Nanobody design against a heme-binding protein

The target is a heme-binding protein from Pseudomonadota, possibly a single domain of it: MKTLLPLTLLAASLPALAAQPDILPVKQIGLELARDIAMASVEACRKDGYNVSAVVIDRAGNLQVAMRDSLAARHTLEIAERKAGMAVMSGSDSGEFRATRADIRPELNPINGLIVMDGALPIRAAGSLIGAVGVSGAPGGDKDRACAAAALSKVEERLEFAM

The starting nanobody, numbered sequentially along its chain like the target: QVQLQESGGGLVQAGGSLRLSCAVSGSTSNIFSLDWYRQAPGKQRELVASLIFDIETDYADSVKGRFTITRDNAKNTVYLQMNSLKPEDTAVYYCHANKLLAPGSFVSVNYWGQGTQVTVSS

Folding the sequences together gives this model.
């Protein structure tokens, strides 16, 4: 009896996971959204009488927008950018990272673009990390963070419904 | 080089006050932060207070409202005023500085003092 079914249709099963494509798509924050977050952060702090810098960096840690209120000290720009760098690198609120990992602050602060301090929040669009906002110049990093949080609240629908 | 020398530690009763001093000497230009850390036996080192570019302060939540970091530029001394002390504030307190390698540098180096003991009794 001739019942050798051809096994010629056995699809070559790939290993359990397909390799990543050679080119990966990544989501990046757009300039206008970054501008609006930075401005809203400055405005939120102004309502409380604070003169601050607000910085938005992209997912890779590159500067998108830097805003210094006219009376904010010069170095608040660098502090805000470094705080935002910490939020992007950790993927978390920089104050939460500080609260749990202050033990490695001396190791991290020397790294360019990082500072373990409160005052920065990650920016997420539909669950994807797209950047961070950092604020410096209020009388405490918690007040800097509150300004950033108020700014993110103002753009919440733009973040939730991003494609 | 930066040299940091703490003083003012000691034994104090709960509810009391203490002022720590850190004399900052050597090559002090380009210091971007001056900080106080503490470490209790068997615990991780934790940040207590920071002064960044002489303009922004940062405090651990456990000490906010009780501790104040200040600097006297004429004396090259940073202070930690500790009020309403609690037994859980018992630790070795370290002065710390980050100094930029050069003006406009993005990289800094750490300097540490030897520490001063603070003991808060019930």
């Amino acid at each position: 009896m001739k019942t050798l079914l051809p096994l010629t249709l056995l699809a070559a099963s790939l290993p359990a996971l397909a390799a990543q494509p050679d080119i990966l798509p990544v989501k990046q924050i757009g300039l206008e959204l970054a501008r609006d977050i930075a401005m809203a952060s400055v405005e939120a702090c102004r309502k409380d009488g604070y003169n601050v810098s607000a910085v938005v960096i992209d997912r890779a840690g590159n500067l998108q927008v830097a805003m210094r209120d006219s009376l904010a000290a010069r170095h608040t720009l660098e502090i805000a950018e470094r705080k935002a760098g910490m939020a992007v690198m950790s993927g978390s609120d920089s104050g939460e990272f500080r609260a749990t990992r202050a033990d490695i602050r001396p190791e991290l602060n020397p790294i360019n673009g990082l500072i373990v301090m409160d005052g920065a929040l990650p920016i997420r669009a539909a669950g994807s990390l797209i950047g961070a906002v950092g604020v410096s110049g209020a009388p405490g990093g918690d007040k800097d963070r509150a300004c950033a949080a108020a700014a993110l609240s103002k753009v919440e629908e733009r973040l939730e419904f991003a494609m | 080089q930066v040299q940091l020398q703490e003083s003012g530690g000691g034994l104090v009763q709960a509810g009391g006050s203490l002022r720590l001093s850190c004399a900052v000497s050597g090559s002090t230009s380009n210091i971007f932060s001056l900080d106080w850390y503490r470490q209790a036996p068997g615990k991780q080192r934790e940040l207590v207070a920071s002064l960044i570019f002489d303009i922004e302060t940062d405090y651990a939540d456990s000490v906010k409202g009780r501790f104040t970091i200040t600097r006297d530029n004429a004396k090259n001394t940073v202070y930690l005023q500790m009020n309403s002390l609690k037994p859980e504030d018992t630790a070795v307190y370290y002065c710390h500085a980050n100094k930029l390698l050069a003006p406009g540098s993005f990289v800094s180096v750490n300097y540490w003092g030897q520490g001063t003991q603070v003991t808060v009794s019930s």

All structures and binding outcomes here come from computation, and none has been measured.

What happens when the nanobody's I52, in CDR2, is replaced with tyrosine? I52->Y is predicted to weaken binding relative to the starting design. The isoleucine rests against a hydrophobic patch formed by the target's I79, I115 and M117, and with tyrosine the complex cannot be modelled reliably. A long aromatic side chain with a polar tip probably fits this patch less well than a compact aliphatic one. The starting design remains the incumbent.

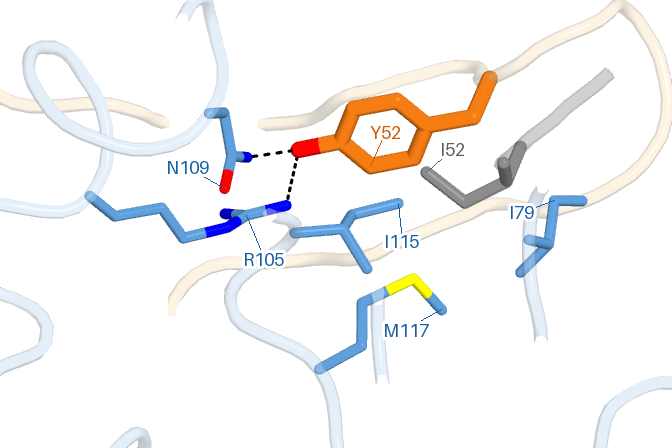
I52->Y near the target's I79, I115 and M117, with the old side chain in gray, the new one in orange and target residues in blue. Throughout, dashed lines are the polar contacts of just the one model drawn; the discussion ignores those that don't recur across predictions.

How does the nanobody fare with L100->F in CDR3? This mutant is predicted to bind better and becomes the incumbent. Leucine only grazes the target's R82, while phenylalanine lightly touches both E78 and R82. Elsewhere, a salt bridge between the nanobody's K64 and the target's D142 is lost. A flat ring may lie more comfortably along these long helix side chains, although such faint contacts do not fully explain the gain.

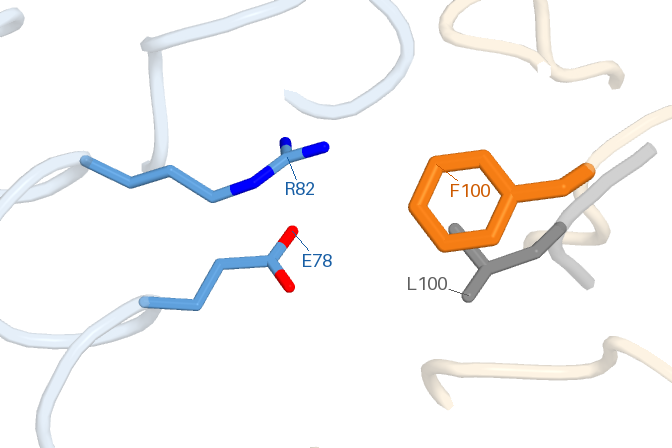
L100->F beside the target's E78 and R82.

What does S108->L, also in CDR3, do to the incumbent? The replacement is predicted to weaken binding, so serine stays. Serine sits against P110 in a target loop, whereas the leucine mutant has no dependable modelled placement. Leucine is often a good partner for proline, but there may be too little room for it here.

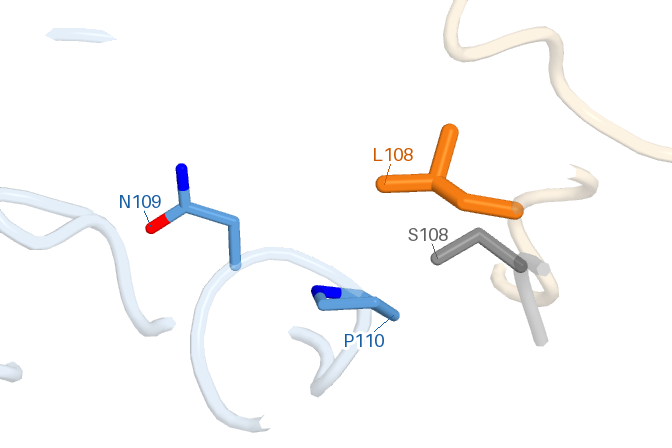
S108->L beside the target's N109 and P110.

What is the effect of H96->M at the base of CDR3? The mutant is predicted to bind worse and is dropped. Histidine makes only glancing contact with the target's P106, and methionine leaves the arrangement of the complex uncertain. So small a contact says little about the cause, though the histidine may help support the nanobody's own surface.

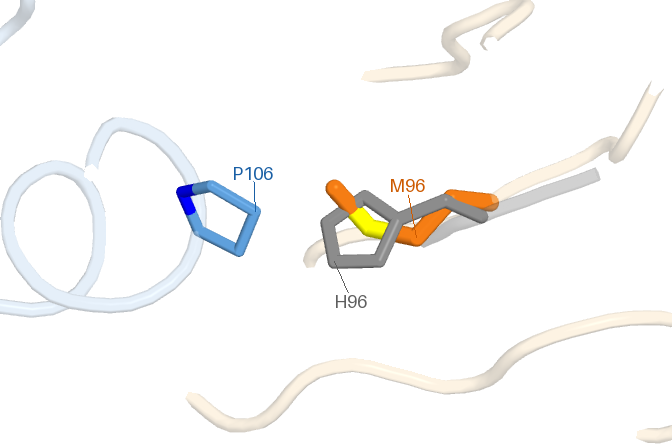
H96->M near the target's P106.

How does Y59->L in CDR2 compare with the incumbent? It is predicted to bind worse, and tyrosine is kept. Y59 hydrogen bonds to the target's R98 through its backbone, which leucine could in principle also do, yet the mutant yields no trustworthy model of the complex. The tyrosine ring may help hold this stretch of backbone in position.

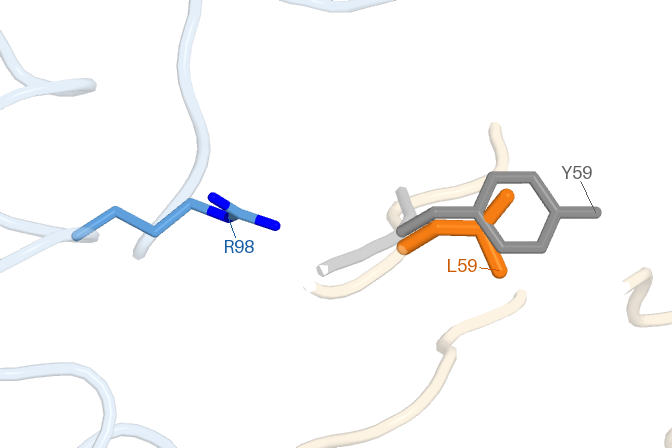
Y59->L near the target's R98.

What follows from S108->G in CDR3? This replacement is predicted to strengthen binding, giving a new incumbent. Glycine touches the target's P110 more lightly than serine does, while the nanobody's F100 now settles against the target's R82. Together with the leucine result, this suggests that having less side chain, or more backbone freedom, lets CDR3 sit better on the target.

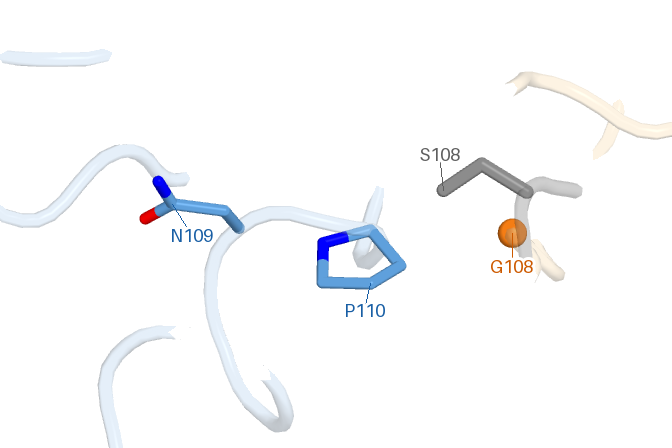
S108->G beside the target's N109 and P110.

What comes of D35->I in CDR1? The mutant is predicted to bind far worse and is discarded. Aspartate has no consistent target contact in the incumbent, and with isoleucine no reliable complex emerges, so direct contacts do not account for the loss. Position 35 does lie near the target's R105, however, and a negative charge plausibly suits that neighbor much better than a branched hydrocarbon.

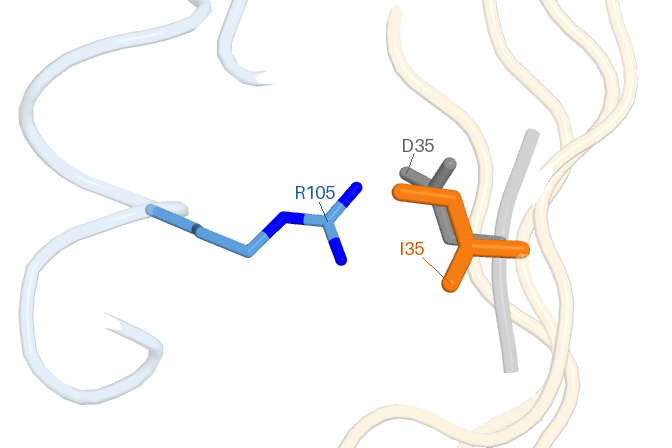
D35->I near the target's R105.

Where does G108->F leave the design? It is predicted to weaken binding greatly, so glycine stays. Glycine merely brushes the target's P110, whereas phenylalanine presses against N109 and P110. The nanobody's F32 gains contact with the target's R82 and I115, and its D35 forms a salt bridge with R105. Meanwhile, the nanobody's N98 pulls away from the target's P110, and its F100 from R82. Bulk at position 108 seems to shift CDR3 out of its preferred seat, an interpretation that fits glycine, serine, leucine and phenylalanine alike.

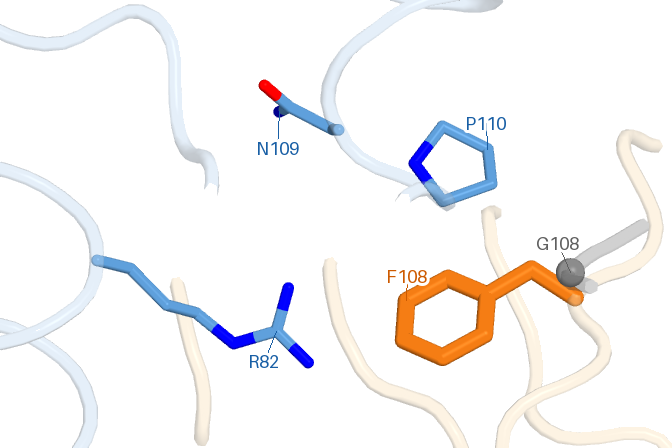
G108->F with the target's R82, N109 and P110.

What about V107->K, next door in CDR3? Binding is predicted to stay about the same, and the incumbent keeps its valine. Both side chains just skim the target's P110. Since a small hydrophobic residue and a long charged one fare similarly, this side chain probably points mostly toward solvent.

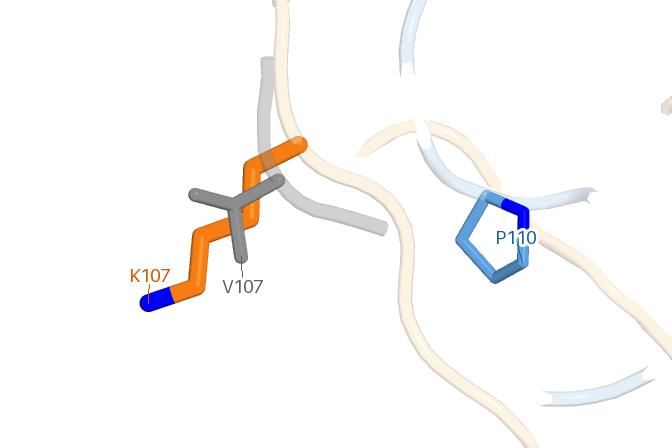
V107->K near the target's P110.

How does F100->Y in CDR3 turn out? The tyrosine mutant is predicted to bind better and takes over as the incumbent. Phenylalanine lies against the target's R82, and tyrosine preserves that contact while adding a hydrogen bond to the same arginine. The two residues differ only by a hydroxyl, so the likely benefit is a ring that can also make a polar interaction at this charged part of the helix.

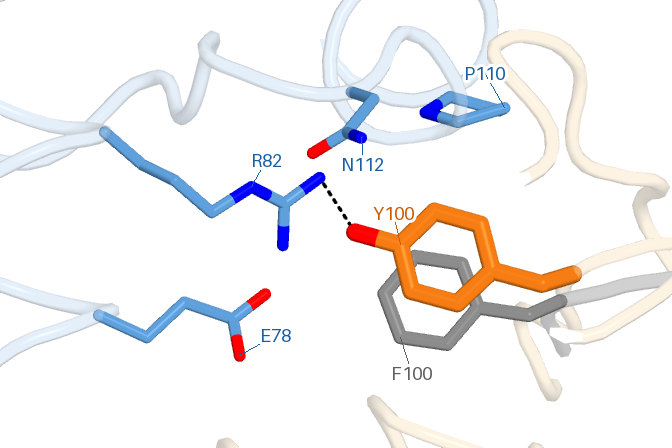
F100->Y with the target's E78, R82, P110 and N112.

What results from N98->Q in CDR3? This mutant is predicted to bind worse, so asparagine is retained. Asparagine lightly touches the target's N109 and P110. The longer glutamine hydrogen bonds to the backbone of the target's P106 and leans on P106 and P110. The nanobody also gains salt bridges from its D35 to R105 and from its D61 to R98, and its E56 rests against the target's S136.

In exchange, the nanobody's D58 loses its salt bridge with the target's R105, its Y37 leaves P106, and its I55 leaves T76. The extra reach appears to rearrange the wider interface, at a cost that the new local hydrogen bond does not repay.

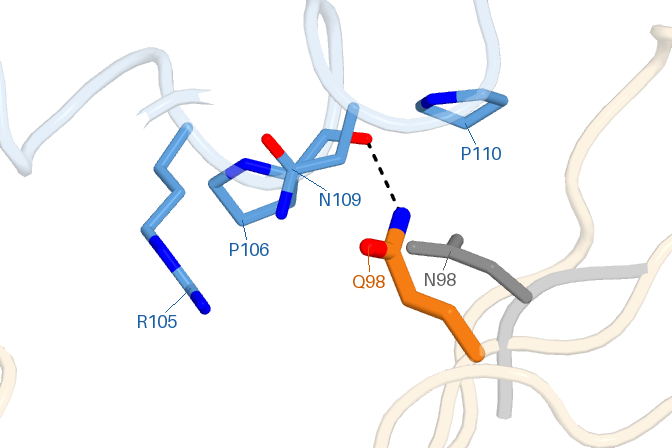
N98->Q with the target's R105, P106, N109 and P110.

What happens with S50->G in CDR2 and A102->G in CDR3 together? The pair is predicted to strengthen binding, and both replacements enter the incumbent. Serine's hydrogen bond to the target's R105 disappears, and glycine makes no lasting contact in its place, but the nanobody's D35 now forms a salt bridge with that arginine. Position 102 stays clear of the target before and after. Removing the serine may give R105 room to reach D35, while G102 may relax the loop. Neither replacement is tested alone, so the credit cannot be assigned.

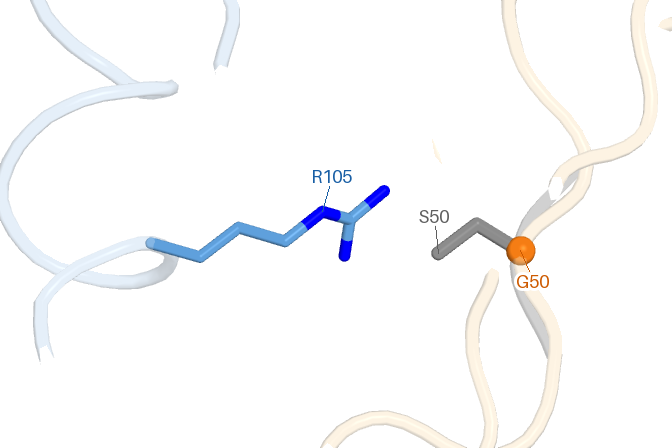
S50->G near the target's R105.

How do F106->Y and V107->K, both in CDR3, fare as a pair? The mutant is predicted to bind worse, and neither replacement is kept. Position 106 retains its backbone-to-backbone hydrogen bond with the target's N112, position 107 still grazes P110, and the nanobody's F32 gains contact with the target's N109. These contacts do not explain the decline. Because V107->K alone is predicted to be roughly neutral, the tyrosine is the likelier cause, but that comparison involves an earlier incumbent.

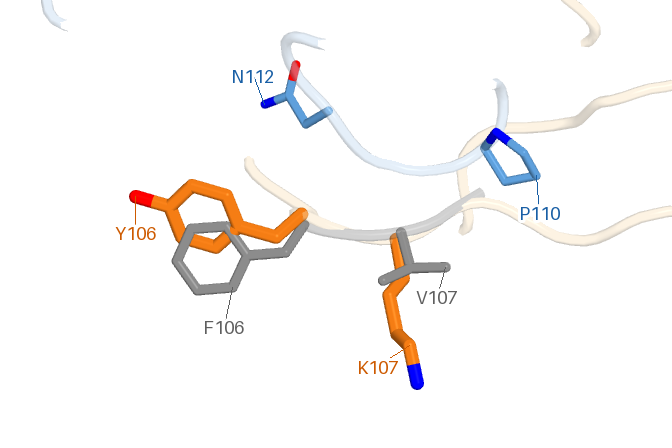
F106->Y and V107->K near the target's P110 and N112.

What is the outcome of combining F53->L and Y59->H in CDR2? Together they are predicted to weaken binding, leaving the incumbent in place. Leucine meets the same target residues as phenylalanine, namely H75, E78 and I79, and histidine keeps the backbone hydrogen bond to R98. The nanobody's F32 gains contact with the target's R82 and I115, and its N98 with P110. However, its D58 loses the salt bridge to R105, and its N110 no longer lies against P106. The smaller side chains may seat CDR2 differently, though either replacement could be responsible.

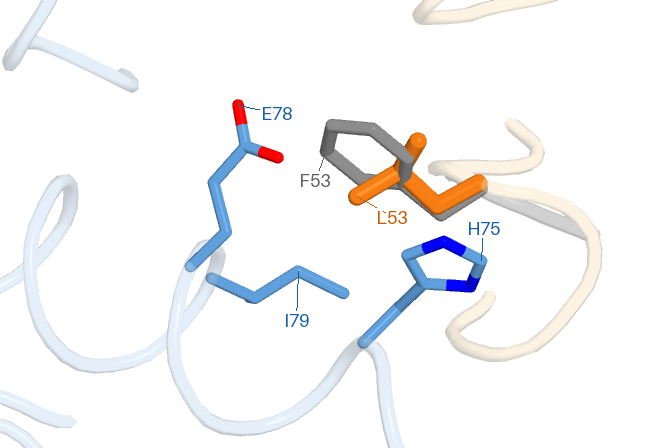
F53->L beside the target's H75, E78 and I79.

What do Y100->F and G104->R in CDR3 do together? This mutant is predicted to bind worse and is set aside. In the current incumbent, Y100 only brushes the target's R82, and phenylalanine makes similarly faint contact with E78 and R82. Neither glycine nor arginine at 104 touches the target consistently. Losing the hydroxyl would fit the earlier preference for tyrosine, but arginine may also restrict the loop, and the two effects cannot be separated.

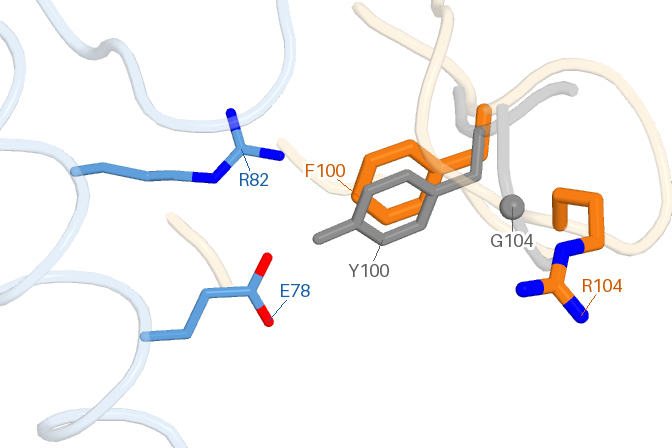
Y100->F and G104->R, with the target's E78 and R82.

The best design overall carries S50->G, L100->Y, A102->G and S108->G. It is predicted to bind far better than the starting nanobody, and its interface is modelled with confidence.

Its sequence is: QVQLQESGGGLVQAGGSLRLSCAVSGSTSNIFSLDWYRQAPGKQRELVAGLIFDIETDYADSVKGRFTITRDNAKNTVYLQMNSLKPEDTAVYYCHANKYLGPGSFVGVNYWGQGTQVTVSS

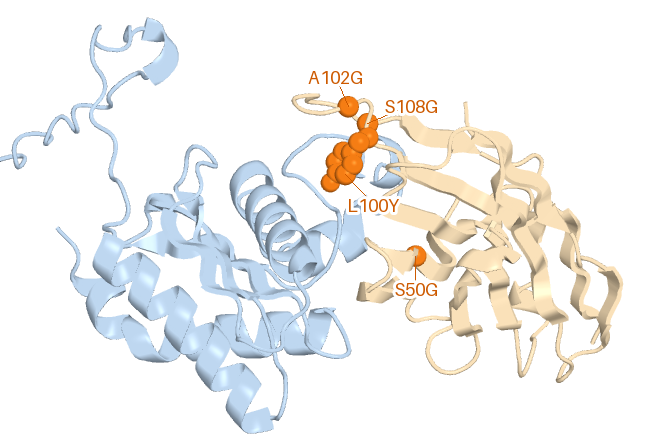
The whole final complex, with the target in pale blue, the nanobody in pale orange and the side chains that differ from the start as orange spheres.

Against this target, the predictions favor a hydrophobic CDR2 bordered by acidic residues. The nanobody's compact I52 covers the target's I79, I115 and M117, while its F53 and I55 lie along the helix around H75 and I79. The nanobody's E56 pairs with the target's K83 and hydrogen bonds to S136, despite the like charge of D144 nearby. Its D58 bridges to R98 and R105, and the backbone of its Y59 also holds R98. The target's R105 is further met by the nanobody's D35, Y37 and L47, with glycine at position 50 alongside.

In CDR3, the predictions favor a close backbone approach. The nanobody's F106 and G108 form backbone-to-backbone hydrogen bonds with the target's N112 and P110, respectively, while its N110 joins the framework's Y37 and W112 around the target's P106. Tyrosine is preferred at nanobody position 100, although its contact with R82 ends up light.

The predictions argue against bulk at nanobody position 108 and isoleucine at 35 most strongly, and also against tyrosine at 52, leucine at 59, methionine at 96 and glutamine at 98. They favor preserving the fit of the whole interface over adding a local contact that disturbs it.